# Side-chain swaps in a minibinder against a DUF4426 domain-containing protein

The target was a DUF4426 domain-containing protein from Betaproteobacteria.

Target sequence: MPRLISRSLALLALFALATSAPAAGNLAPQTSSQSSVTVKVTPQSLAGAEWAFELVFDTHTQDLKDEPLNSAVLVVDGGAPSAATDWKGDAPGGHHRKGVLRFKAPPGSAANVELRLKRPAESAPRVFRWQLR

Starting binder: MKKLKGKYKLKYIKFDDILYVFLRREDEKEWISLGEFVGDTDKILEIIIKKLKEQIENLEIVGNVQ

Folding the sequences together gives this model.
Amino acid sequence: MPRLISRSLALLALFALATSAPAAGNLAPQTSSQSSVTVKVTPQSLAGAEWAFELVFDTHTQDLKDEPLNSAVLVVDGGAPSAATDWKGDAPGGHHRKGVLRFKAPPGSAANVELRLKRPAESAPRVFRWQLR
Amino acid sequence: MKKLKGKYKLKYIKFDDILYVFLRREDEKEWISLGEFVGDTDKILEIIIKKLKEQIENLEIVGNVQ
């Protein structure tokens, strides 16, 4: 029992300490550049029954084999994670890939939107955040 | 104990020490979250798969990329 309480408190404390980055604009593109691969994510629609995010991958050195349909998690307002429902984009391979990733819209109003993406051979997620309110 | 008939798919996504697990019937569109698990993700996933195979007759595993 005490260990479970301690883990929960530590997670909450770490979350509270992650406030150093400037807030993104409403639906501004978010970019992550590391490991010689740049990923840009742009929300296209965060209204209605489905949410859509454009993903653009660019590299000078790697063969881009990502499968975004099976590699992304959406978390809204700290709620339950959601899996992607659809990916329509460039086939795996090459140095530049673009596509649209879709999720079922969560119920209710959304304030904080977080997309977590697992890239091949990267242990930590790439995290993209938007503050809608 | 009766096992559930039908085909199910399990999707998992590993992020460092965090594991996300989803389950779906083959003939449905929606993935149901089984939860977010923190710790030894390989061992946790092994336990989850073992328990699900005890309850589901036909389970296909769909993992995230490496």

All structures and binding effects here are predictions, not measurements, and may be mistaken.

## Round 1: D16K+Y20F+V65W

D16K+Y20F+V65W was expected to reduce affinity sharply, so the starting binder remained the current lead. Binder Y20, on strand 2, had rested against target V73 and P81 and hydrogen-bonded to R116, a bond that phenylalanine has no hydroxyl to make. In the binder's loops, D16 had shared a backbone hydrogen bond with target S123, while V65 only grazed target K118. The variant could not be placed reliably, and the missing hydroxyl was just one possible cause.

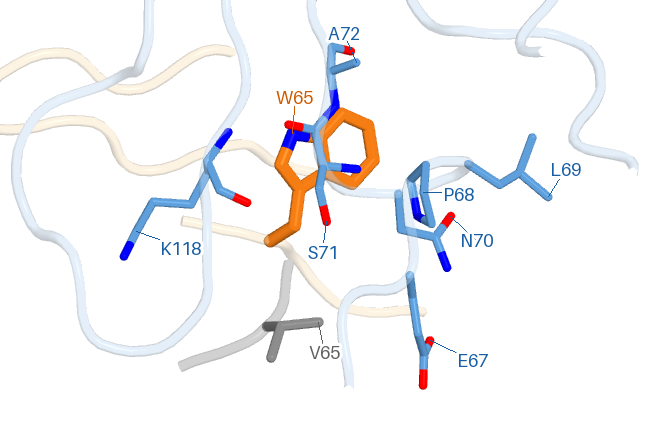
V65W laid onto the earlier pose, with the old side chain gray, the new one orange and target residues, including N70, S71 and K118, blue. Dashes in these pictures mark polar contacts in a single prediction; the discussion ignores those that don't recur across predictions.

## Round 2: E30A

Predicted affinity hardly moved with E30A, and the swap was not kept. This binder loop position gave up a salt bridge to target K104 but still touched that residue. The pose shifted, bringing binder S33 against target P81 and costing binder K11 its packing with target N70. The salt bridge appeared dispensable.

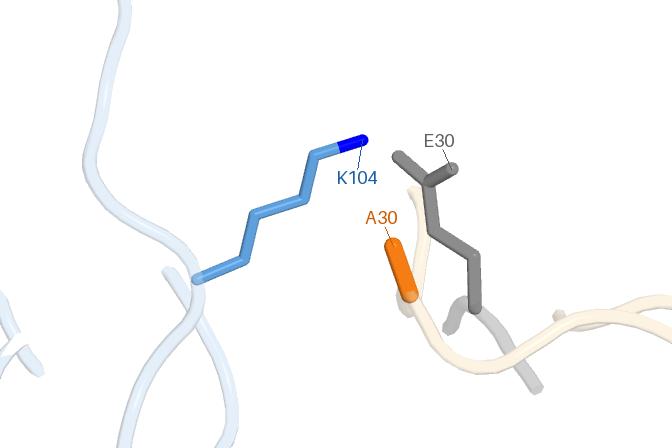
E30A beside target K104.

## Round 3: F15Y+E30A+Q66M

F15Y+E30A+Q66M was expected to reduce affinity and was dropped. Binder F15, on strand 1, had lain against target R116, L117, K118 and P125, whereas the binder's terminal Q66 hardly reached the target. No dependable binding mode emerged. Since E30A alone had been neutral, an added hydroxyl in a largely nonpolar contact was a plausible but unproven culprit.

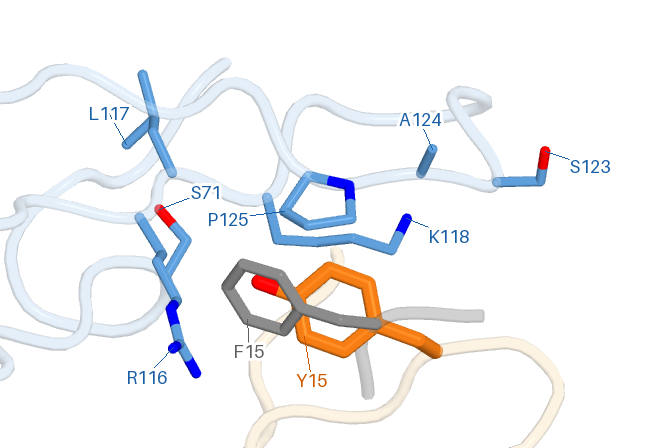
F15Y near target R116, L117, K118 and P125.

## Round 4: K11W+I13H+N64V

A large drop in affinity was predicted for K11W+I13H+N64V, leaving the current lead in place. On binder strand 1, K11 had hydrogen-bonded to the target's L69 backbone, and I13 had covered target N70 through V73. Binder N64 was peripheral. The variant's placement was uncertain, but a bulky indole and a polar imidazole may have been poor substitutes for a flexible amine and a compact hydrophobe.

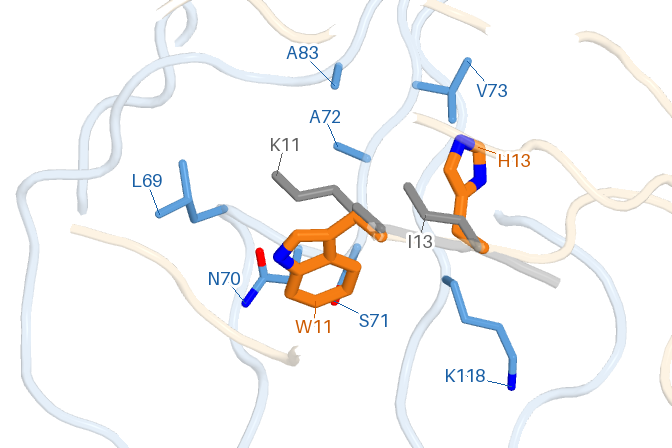
K11W+I13H laid onto the earlier pose, near target L69 through V73.

## Round 5: F22W

F22W was expected to leave affinity about the same and was not adopted. The larger ring on binder strand 2 kept its contacts with target P81, S82 and A83, reached V73 and hydrogen-bonded to the P81 backbone. The site seemed to accept either aromatic, though the extra contacts brought no clear benefit.

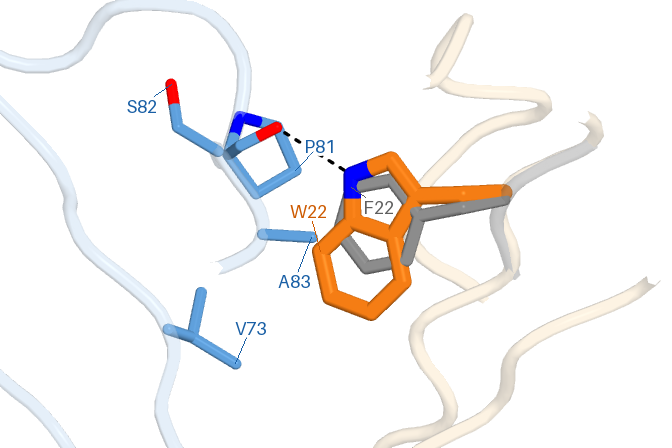
F22W with target V73, P81, S82 and A83.

## Round 6: K14R

The conservative swap K14R made no real difference to expected affinity, so the current lead stood. At this position on binder strand 1, both positively charged side chains only brushed target K118.

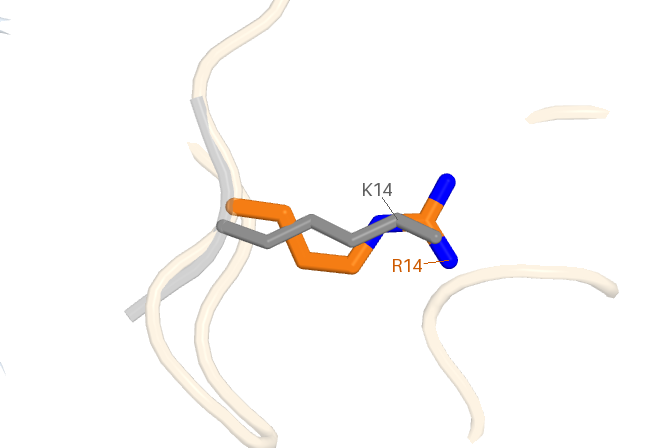
K14R, with no target residue close enough to draw.

## Round 7: F15L+D16Q+V65W

F15L+D16Q+V65W was expected to reduce affinity and was set aside. It replaced the binder ring lying against target R116 through K118 and P125, changed the loop residue whose backbone paired with target S123, and enlarged a marginal side chain. Without a trustworthy model of the complex, the loss could not be traced to any one swap.

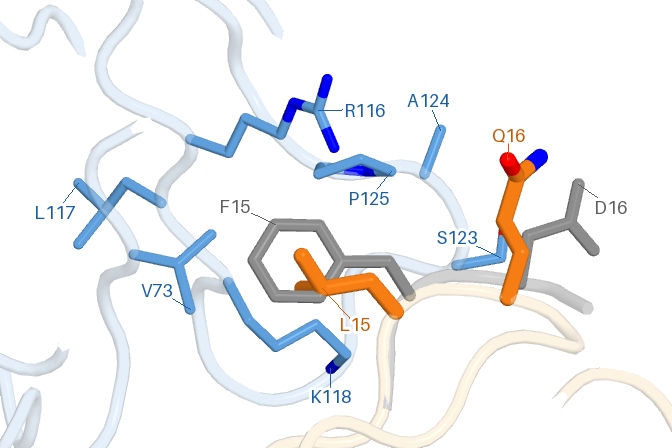
F15L+D16Q near target R116, K118, S123 and P125.

## Round 8: F15T

With F15T, expected affinity stayed roughly level, and the current lead was retained. The small threonine still met target K118 and P125 but no longer reached R116 or L117. Binder I13 meanwhile traded target V73 for K118. That so little changed suggested the phenylalanine ring had not been making the most of this site.

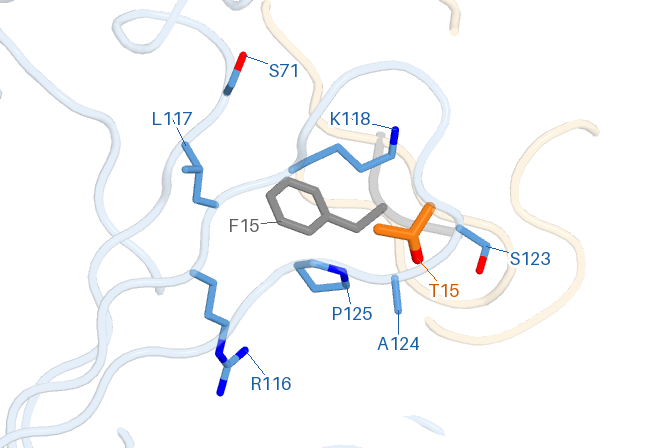
F15T beside target R116, L117, K118 and P125.

## Round 9: F15M

F15M was expected to enhance affinity greatly, and this variant became the current lead. Methionine kept the contacts with target R116, L117, K118 and P125 and added A72 and V73, although binder I13 let go of target V73. An unbranched, flexible side chain could probably follow this surface better than a rigid ring or a short threonine. The target's arginine and lysine need not have been obstacles, since their long carbon stems can pack with hydrophobic groups.

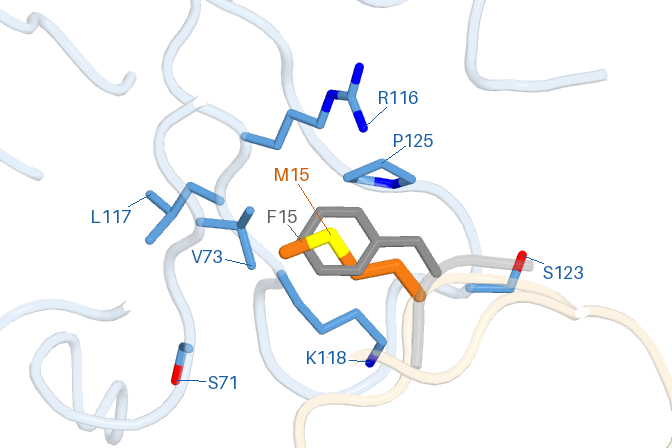
F15M among target V73, R116, L117, K118 and P125.

## Round 10: Y20L

Y20L was expected to reduce affinity severely and was discarded. Leucine had neither the flat ring that binder Y20 laid against target V73 and P81 nor a hydroxyl for target R116, and no convincing pose was found. This swap isolated the importance of the tyrosine, without separating the roles of ring and hydroxyl.

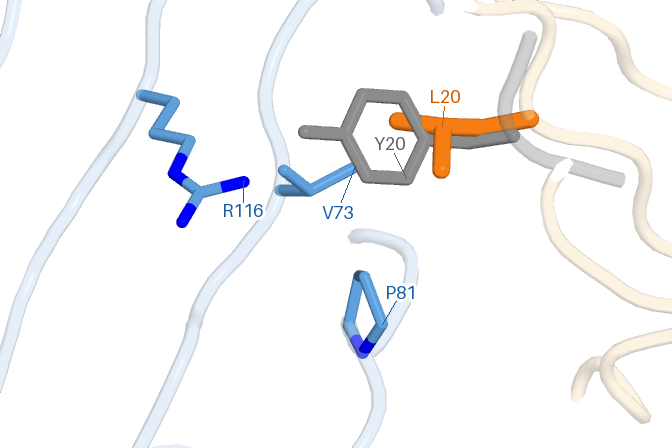
Y20L with target V73, P81 and R116.

## Round 11: M15E+F22L+V65L

Predicted affinity fell steeply with M15E+F22L+V65L, and none of the swaps was kept. The binder gained a charge where M15 had met target A72, V73 and L117, and lost the ring that had covered target P81 through A83. Binder V65 had contributed little contact. Burying a carboxylate or removing the ring could each have been costly, but the new arrangement was too uncertain to tell.

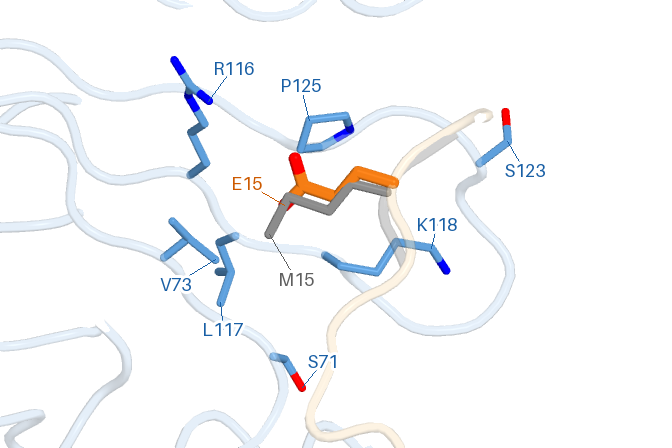
M15E laid onto the earlier pose, near target V73, R116, L117 and K118.

## Round 12: L52M

L52M was expected to enhance affinity, and it joined F15M in the current lead. Neither residue at this site on binder helix 1 contacted the target consistently, although binder I13 regained target V73. Repacking within the binder might have adjusted strand 1, but the contacts offered no direct explanation.

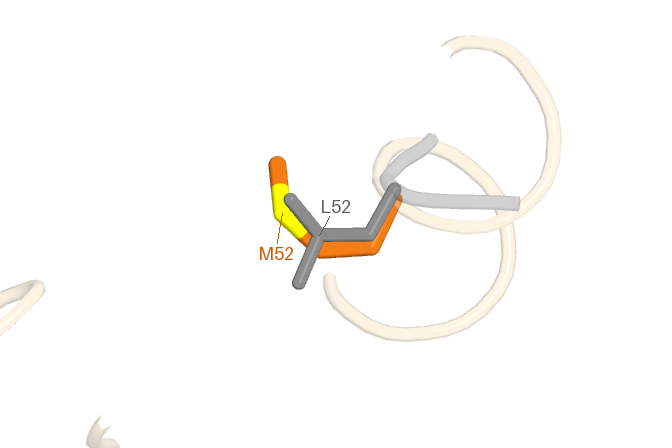
L52M, with no target residue near enough to show.

## Round 13: T41V

Expected affinity was essentially unchanged by T41V, which was not carried forward. This position, also on binder helix 1, had no lasting contact with the target as either threonine or valine.

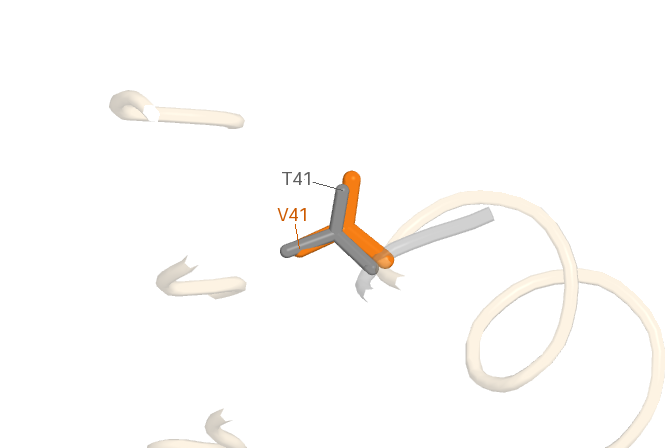
T41V, with no target residue within drawing range.

## Round 14: M15F+S33N+G63S

M15F+S33N+G63S was expected to reduce affinity substantially, so the current lead held. Restoring phenylalanine at binder position 15 forfeited target A72 and V73. On binder strand 3, N33 hydrogen-bonded to the backbone of target P81, a residue that serine had packed against, while binder position 63 stayed marginal. Binder K11 lost a hydrogen bond to target N70 and binder I13 lost target V73, though binder N64 picked up target S71. Round 9 made the reversion the likeliest cause, without clearing the other swaps.

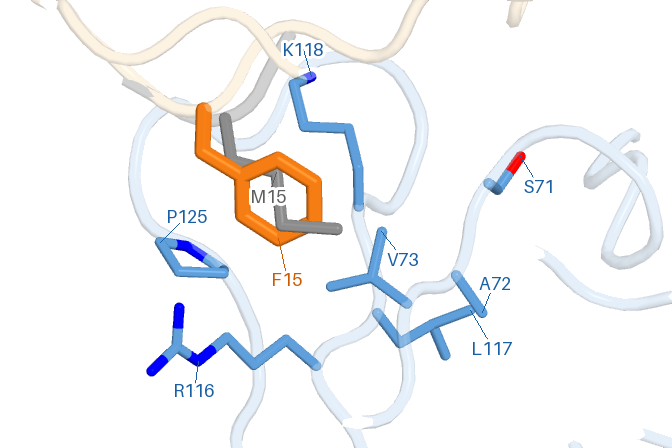
M15F near target A72, V73, R116 and P125.

## Round 15: E30A+W31Y+S33F

Together, E30A+W31Y+S33F were expected to enhance affinity, and all three entered the current lead. Binder F33 spanned target A80 and P81, where serine had met only P81. In the binder loop, Y31 preserved the contact with target A83, and A30 touched target K104 without the salt bridge. Aromatic rings pack well against proline, which made F33 an appealing explanation, but it was never tested alone.

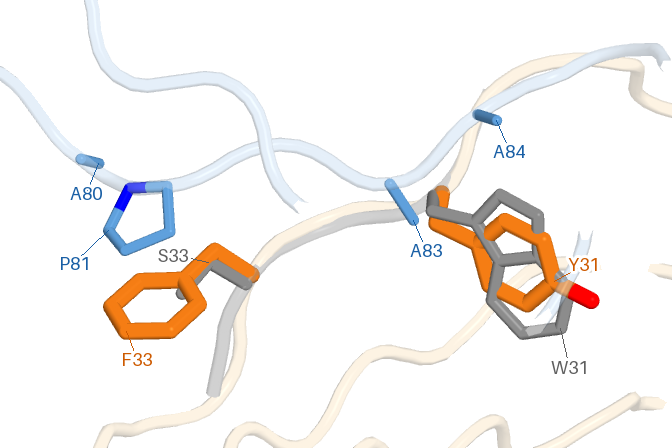
W31Y+S33F beside target A80, P81, A83 and A84.

## Round 16: K11E

The charge reversal K11E was expected to reduce affinity drastically and was rejected. Binder K11 had hydrogen-bonded to the target's L69 backbone and to N70, also lying against the latter, whereas glutamate held no stable contact. A carboxylate cannot donate hydrogen bonds as lysine does, which probably explained the loss. Binder A30 also left target K104, and new contacts from binder Y31 to target S82 and the A83 backbone did not compensate.

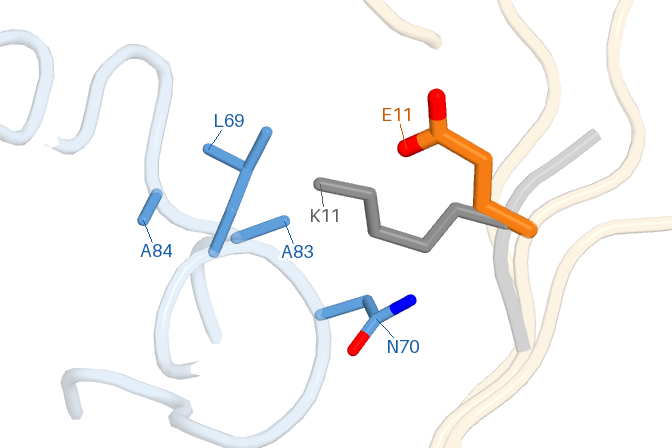
K11E near target L69, N70, A83 and A84.

## What the predictions favored

The best design carried F15M+E30A+W31Y+S33F+L52M. It was expected to bind far more tightly than the starting binder, and its interface was modelled with confidence.

Final binder: MKKLKGKYKLKYIKMDDILYVFLRREDEKAYIFLGEFVGDTDKILEIIIKKMKEQIENLEIVGNVQ

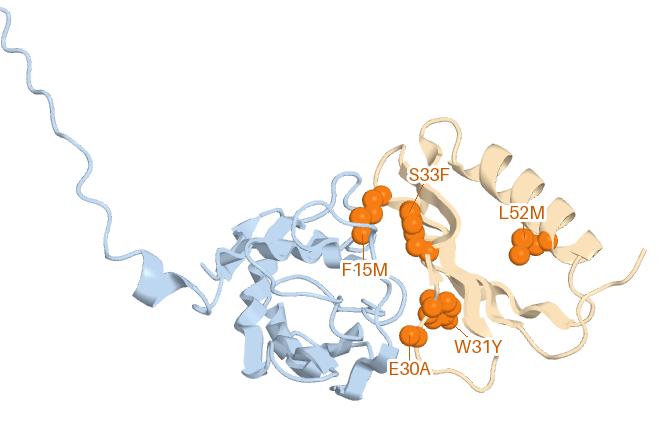
The final complex, with the target pale blue, the binder pale orange and side chains that differ from the start as orange spheres.

Binder strands 1 and 2 carried most of the interface. On strand 1, the predictions favored lysine at 11 to donate hydrogen bonds to target L69 and N70, and flexible, hydrophobic methionine at 15 to bridge target A72 and V73 with R116 through K118 and P125. Binder I13 lay against target N70 and S71, and binder D16 paired its backbone with target S123, though neither was varied alone. On strand 2, the predictions favored tyrosine at 20 for target V73, P81 and R116, and accepted phenylalanine or tryptophan at 22 over target P81 through A83.

At the edge, they favored binder A30, Y31 and F33 as a set, with the rings covering the target's alanine and proline surface. Binder K29 formed a salt bridge with target E50 whose value went untested, and binder M52 seemed to help indirectly.

The clearest things to avoid were glutamate at binder position 11 and leucine at 20, while glutamate at 15 was disfavored only as part of a combination. Extra contacts alone, as with F22W, did not guarantee higher predicted affinity.